# Tuning a nanobody against holo-[acyl-carrier-protein] synthase

Target, holo-[acyl-carrier-protein] synthase from Bacillales: MIKGIGLDMIDLERVKQVVEKNPRFIERVLTEKEIKQFEKYEGNRKIEFLAGRFAAKEAYAKANGTGFGKHLSFTDVEILQVEDGRPHVTLPVKSGENVFVSITHTARSAAAQVIIEI

Starting nanobody (VHH): EVQLLESGGGLVQPGGSLRLSCAASGFTVDDYNMSWVRQAPGKGPEWVSGIDPFFGDTYYARSVKGRFTISRDNSKNTLYLQMNSLRAEDTAVYYCARRKYVGRGSFSLDNIDYRGQGTLVTVSS

Predicted starting complex, target first:
């Protein structure tokens, strides 16, 4: 059964500008493990990774129905690239839920979809 | 430990201007969905304006759009509401609120985490 679906899209240039103005954006959005993956990229791929993870976490919050606030933060959601190259939601872990994510981008935008199955 | 302290209210004539301030502590205003909410005497609360975390997109109720401007100063950890062309119907207690973030441009009174004590704005001849 599908508990929820979330979709989000963000401009890459907006993410680039935020990072340049306030580098703390990275640690406010990414977990430590995600930062390790982020640091392996260079140039535009860093922005694509960060924008994709931001969009995916917004999509998760929409699918979960809670939003971000005192009970859920961006760093409570973790999405890691695994051996097969696909992103996987590794946090949070909730018994009885399966979480699926897909991330894509164009030259200008990143988009992500999350489906939570019960 | 989260505190929101509003100031800058007062008595002003119609057509006048005021700037409200909200000093925040216990969190960084740039990281949260922040709003101004007002409550006129004998009325229910009304959302006035909001600003999204990180990117800083701003939003306004139809009744204030074009007259009010929300902004923030991250160096002072402070939220502002510049109110111009004030009208009698703007008379209210104005509250600074930290909101649950449910997506960009999504504002509702139901999503308030924390609210300050308010500052009174009276618009009268």
């Amino acid at each position: 059964m599908i508990k929820g679906i979330g979709l989000d899209m963000i401009d890459l240039e907006r993410v680039k500008q935020v990072v340049e103005k306030n580098p703390r954006f990275i640690e406010r959005v990414l977990t430590e493990k995600e930062i390790k993956q982020f640091e392996k990229y260079e140039g535009n791929r860093k922005i694509e990774f960060l924008a994709g993870r931001f969009a995916a976490k917004e999509a998760y919050a929409k699918a979960n129905g809670t939003g971000f606030g005192k009970h859920l933060s961006f760093t409570d959601v973790e999405i890691l690239q695994v051996e097969d190259g696909r992103p996987h939601v590794t946090l949070p872990v909730k018994s009885g839920e399966n979480v699926f994510v897909s991330i894509t981008h164009t030259a200008r935008s990143a988009a992500a979809q999350v489906i939570i199955e019960i | 430990e989260v505190q929101l302290l509003e100031s800058g209210g007062g008595l002003v004539q119609p057509g006048g201007s005021l700037r409200l301030s909200c000093a925040a502590s216990g969190f960084t205003v740039d990281d949260y969905n922040m709003s101004w909410v007002r409550q006129a005497p004998g009325k229910g609360p009304e959302w006035v304006s909001g600003i999204d975390p990180f990117f800083g997109d701003t939003y306004y109720a139809r009744s204030v759009k074009g007259r009010f401007t929300i902004s923030r100063d991250n160096s002072k950890n402070t939220l502002y509401l510049q109110m111009n062309s004030l009208r009698a119907e703007d008379t209210a207690v104005y509250y600074c609120a930290r909101r649950k973030y449910v997506g960009r441009g999504s504002f509702s009174l139901d999503n308030i985490d924390y609210r300050g004590q308010g500052t009174l704005v009276t618009v009268s001849s």

The target site has a hydrophobic patch, largely on helices, made of I10, V15, V18, F25, F54 and F74 and bordered by R14, R24 and R28. The target also offers two acidic residues, D8 and E58, and a loop running from T66 to K70.

All structures and binding effects here come from computation, with nothing measured. Numbering is sequential along each chain and follows no antibody scheme. Each mutant is built on, and compared with, the best design so far, called the baseline.

## CDR1, CDR2 and the helical patch

The first mutant combines D30E and F54W. Binder D30, in CDR1, forms a salt bridge with target R28, while binder F54, in CDR2, sits against target F25, R28, F54 and F74. The pair is predicted to make binding stronger, and both mutations enter the baseline.

E30 trades the salt bridge for a hydrogen bond to target N22. W54 keeps the aromatic partners and touches target V18 in place of R28. The larger ring plausibly covers the patch better, though neither mutation can be credited alone.

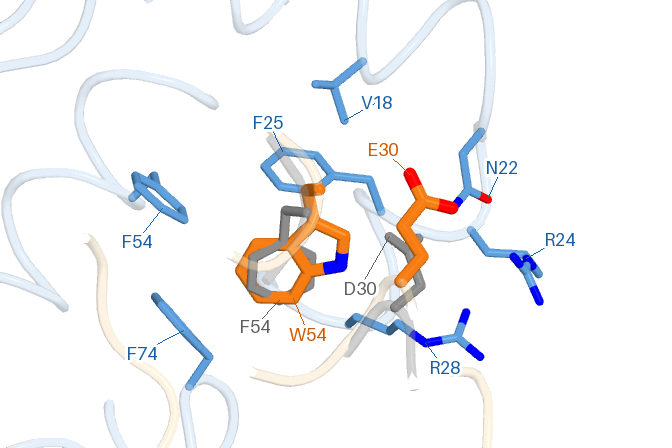
F54W and D30E near target V18, N22, F25, R28, F54 and F74, with old side chains in gray, new ones in orange and target residues in blue. In every panel, a dashed line is a polar contact in that particular model; the text goes by what most predictions agree on, which may be fewer bonds.

Next come F55R and Y101R. Binder F55 lies against target I10, R14, V15, V18, F25 and F54, and binder Y101, in CDR3, rests on target F68 and G69. This variant is classed as sharply lowering predicted affinity.

No reliable bound arrangement emerges, so there are no new contacts to read. Putting a charge among hydrophobic residues and beside target R14 is probably costly, but losing the tyrosine may matter too.

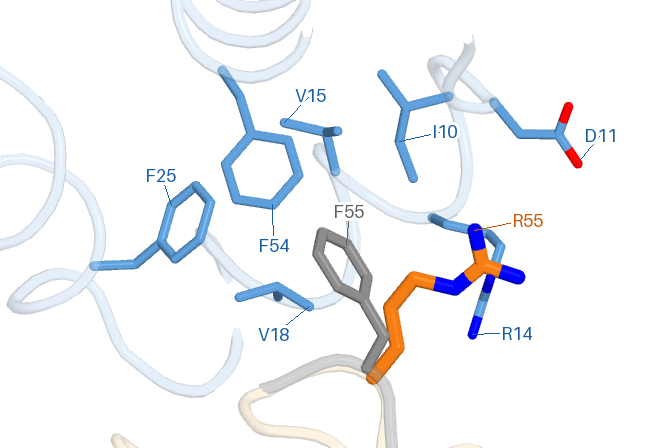
F55R, overlaid on the earlier design's pose, with target I10, R14, V15, V18, F25 and F54.

D57K and Y101N change the CDR2 aspartate that pairs with target R14 and the tyrosine lying on target F68 and G69. The modelled interface comes out far worse than the baseline's.

The binder cannot be placed with confidence. Lysine would be expected to repel target R14, and asparagine offers the loop much less surface than a ring, so either could be responsible.

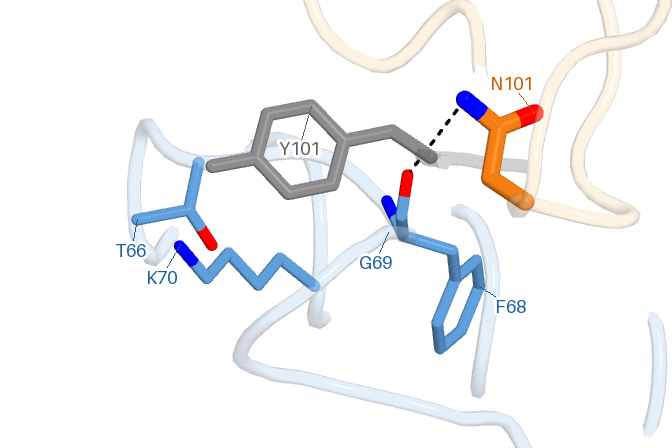
Y101N with target T66, F68, G69 and K70.

In the D31N and G103I mutant, the residues replaced are an aspartate salt-bridged to target R28 and a CDR3 glycine that only grazes target E58. Together the mutations make predicted binding weaker.

N31 hardly reaches target R28. I103 finds target A61 and K62, but the backbone hydrogen bond between binder V102 and target F68 disappears. The added packing apparently fails to repay the lost contacts.

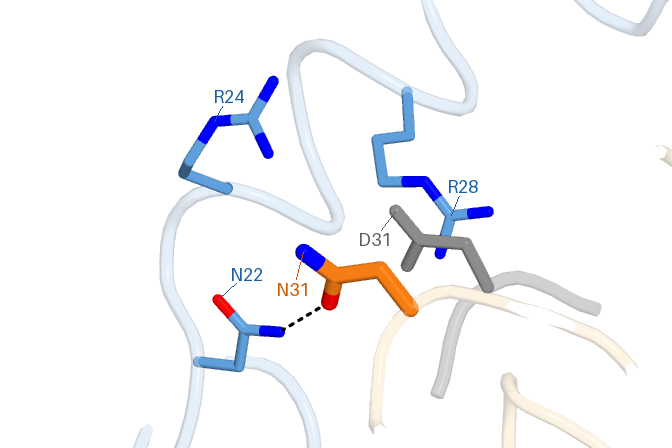
D31N with target N22, R24 and R28.

W54R and Y101F swap out the tryptophan on target V18, F25, F54 and F74 and take the hydroxyl off the tyrosine beside target F68 and G69. The prediction marks this variant as strongly affinity-lowering.

It yields no trustworthy pose. W54R is the likelier cause, since it brings a charge to an aromatic cluster while Y101F keeps its ring, but the two are not separated.

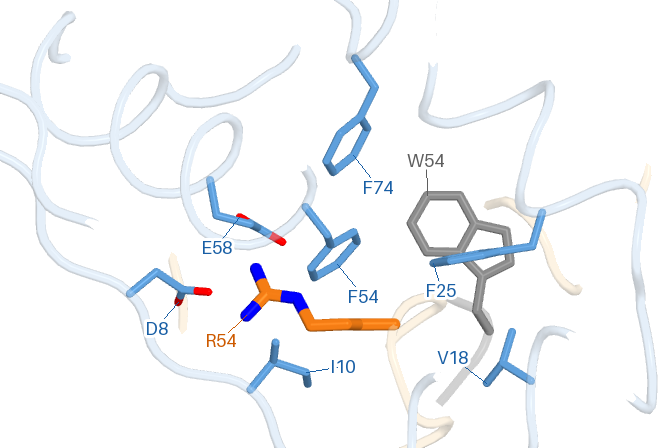
W54R, superimposed on the earlier design's pose, with target V18, F25, F54 and F74.

D57N, on its own, neutralizes the binder's salt-bridge partner for target R14. Its computed interface is worse than that of the baseline.

N57 makes only glancing contact with target R14. Asparagine is nearly the same shape as aspartate, so the charge is probably what counts here.

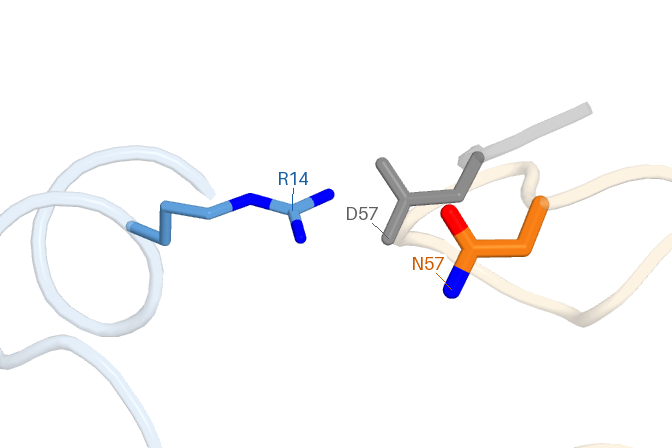
D57N beside target R14.

## CDR3 and the target's acidic pair, aromatic cluster and loop

R104Y replaces a CDR3 arginine that forms salt bridges with target D8 and E58, hydrogen-bonds to the backbone of target M9 and touches I10. It also sits near the like charge of target R14. The mutation is expected to make binding weaker.

Y104 settles against target F54 and E58, the pose shifts, and binder V102 loses its backbone bond to target F68. Relief from any repulsion seems to be worth less than the arginine's polar contacts.

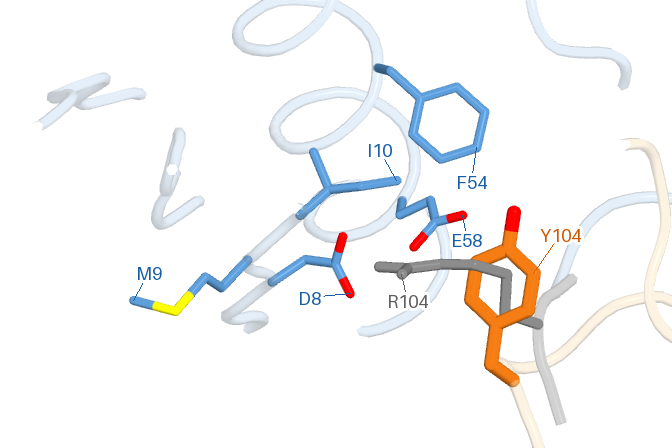
R104Y with target D8, M9, I10, F54 and E58.

W54I puts a branched aliphatic side chain where the binder's indole meets target V18, F25, F54 and F74. This variant is predicted to be severely affinity-lowering.

With this mutation alone, the binder no longer has a dependable pose. Hydrophobicity by itself appears insufficient, and the position probably depends on size and shape as well.

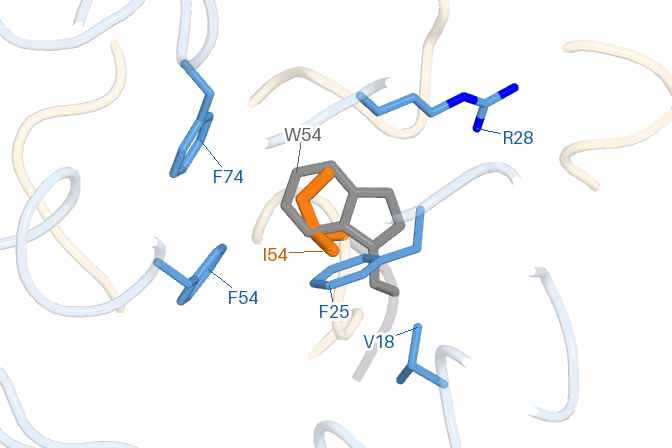
W54I with target V18, F25, R28, F54 and F74.

K100L changes a CDR3 lysine that lies against target K70. The modelled interface is better than the baseline's, so K100L is carried forward with D30E and F54W.

L100 touches both G69 and K70 of the target. Elsewhere, binder D31 gains a salt bridge to target R24, and binder W54 reaches target R28. A reasonable reading is that leucine keeps the hydrocarbon contact while removing a positive charge from beside another.

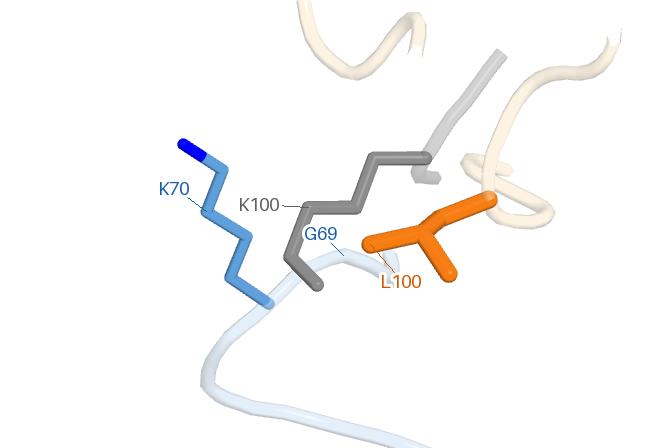
K100L with target G69 and K70.

Y101L is paired with N111Q. In this baseline, binder Y101 hydrogen-bonds to target E58 and contacts E58, F68 and F74, whereas binder N111 has no consistent partner on the target. The two mutations make computed binding weaker.

L101 retains only target F68, and Q111 remains unengaged. That points to the loss of the tyrosine's reach and hydroxyl, although an indirect effect of N111Q is possible.

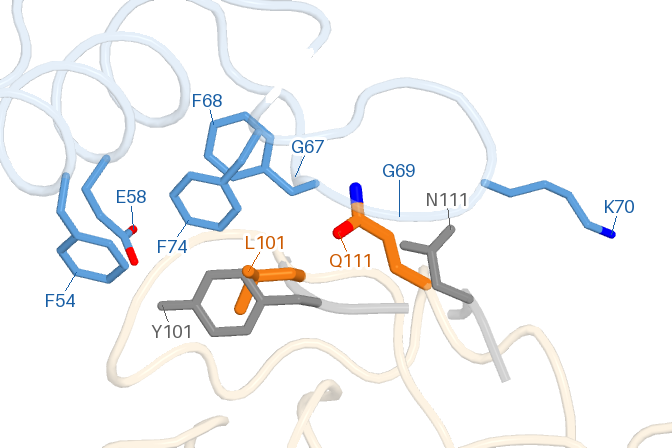
Y101L and N111Q with target E58, F68, G69 and F74.

W54L alters the binder tryptophan, which now touches target V18, F25, R28, F54 and F74. The variant is rated affinity-lowering in the prediction.

L54 holds on to the target's phenylalanines but misses V18 and R28. The setback is milder than with isoleucine, albeit on a different baseline. Leucine branches farther from the backbone and may fit more easily, while still covering less than tryptophan.

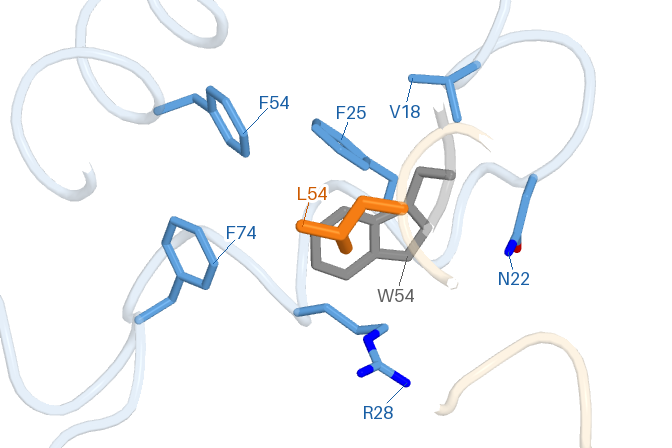
W54L with target V18, F25, R28, F54 and F74.

R104S shortens the binder side chain that engages target D8, E58 and the M9 backbone. Its predicted interface falls below that of the baseline.

S104 makes no lasting contact with the target. Since a small polar residue and a large aromatic one both lose ground, arginine's combination of length and charge is probably what suits this spot.

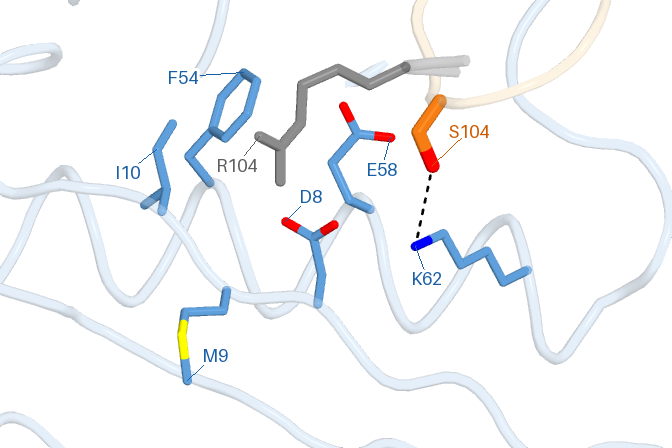
R104S with target D8, M9, I10 and E58.

G103Y and R104F place rings at neighboring binder positions, replacing the glycine that skims target E58 and the arginine bound to target D8, M9 and E58. They are predicted to make binding weaker.

Y103 finds no stable partner, F104 leans on target F54 and E58, and the binder shifts. The resemblance to R104Y suggests that the missing arginine is again at least part of the cause.

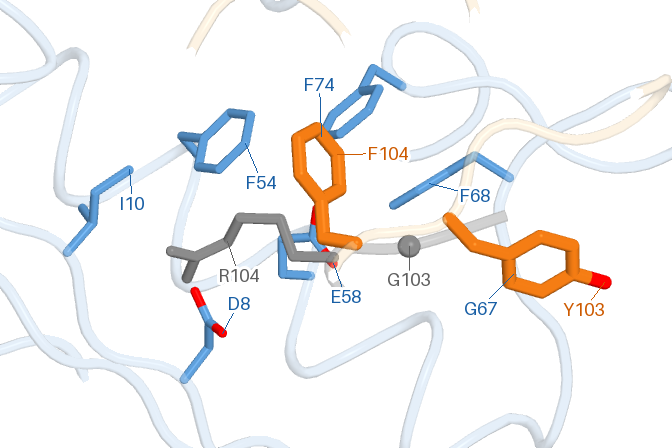
R104F and G103Y with target D8, F54, E58 and F68.

W54V with R104Y changes both the binder's tryptophan on the aromatic cluster and its arginine at the acidic pair. This variant is classed as greatly reducing predicted affinity.

No convincing pose is found. R104Y alone was less damaging on an earlier baseline, so valine probably adds to the loss. Like isoleucine, it branches right next to the backbone.

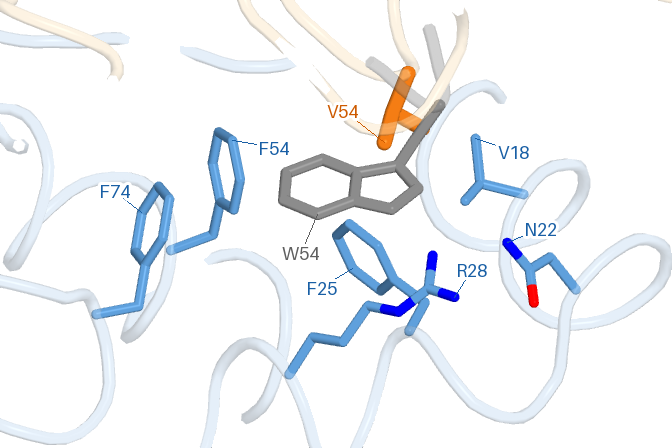
W54V with target V18, F25, R28, F54 and F74.

R99E and G103R rearrange charge within CDR3. Binder R99 has no persistent target contact, and G103 just brushes target E58. The modelled interface is far better than the baseline's, and both mutations are kept.

The contacts do not explain this. E99 has no regular partner on the target, and R103 still only brushes E58. Binder L100 even loses target G69, and binder R104 loses its salt bridge to E58. A change in loop conformation or longer-range electrostatics is conceivable, but neither mutation is tested alone.

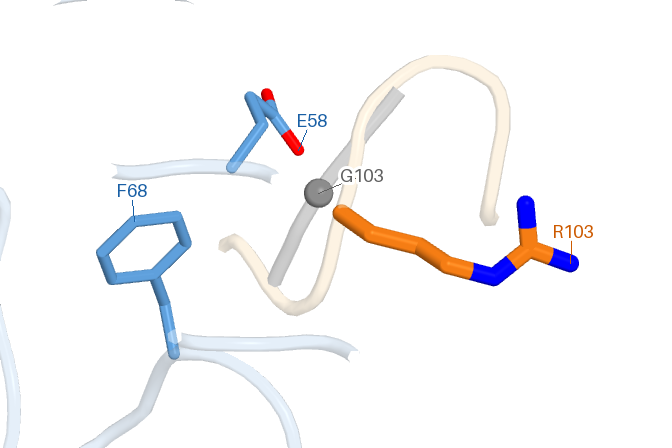
G103R with target E58 and F68.

## The whole interface

The best design carries D30E, F54W, R99E, K100L and G103R. It is predicted to bind far better than the starting nanobody, and its interface is modelled with confidence.

Its sequence: EVQLLESGGGLVQPGGSLRLSCAASGFTVEDYNMSWVRQAPGKGPEWVSGIDPWFGDTYYARSVKGRFTISRDNSKNTLYLQMNSLRAEDTAVYYCARELYVRRGSFSLDNIDYRGQGTLVTVSS

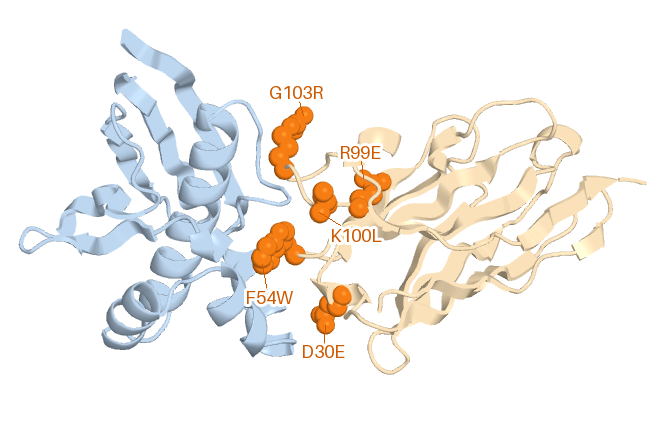
The final complex, with the target in pale blue, the binder in pale orange and side chains that differ from the start as orange spheres.

The predictions favor an aromatic core on this target's hydrophobic patch. Tryptophan is the preferred residue at binder position 54, where it ends up against target F25, R28, V29, F54 and F74. Binder F55 covers the adjoining surface, and binder Y101 spans target E58, F68 and F74, though these two are only ever changed alongside other mutations.

Around that core, the predictions favor complementary charges: binder D57 for target R14, binder R104 for target D8 and the M9 backbone, and probably binder D31 for target R24 and R28. Leucine is preferred to lysine at binder position 100, near target K70. Binder E99 and R103 are favored as a pair, for reasons that remain unclear.

The binder changes to avoid, on these predictions, are aliphatic residues at 54 (especially beta-branched ones), neutralizing D57, replacing R104 with a ring or a short side chain, and most likely putting a positive charge at 54 or 55.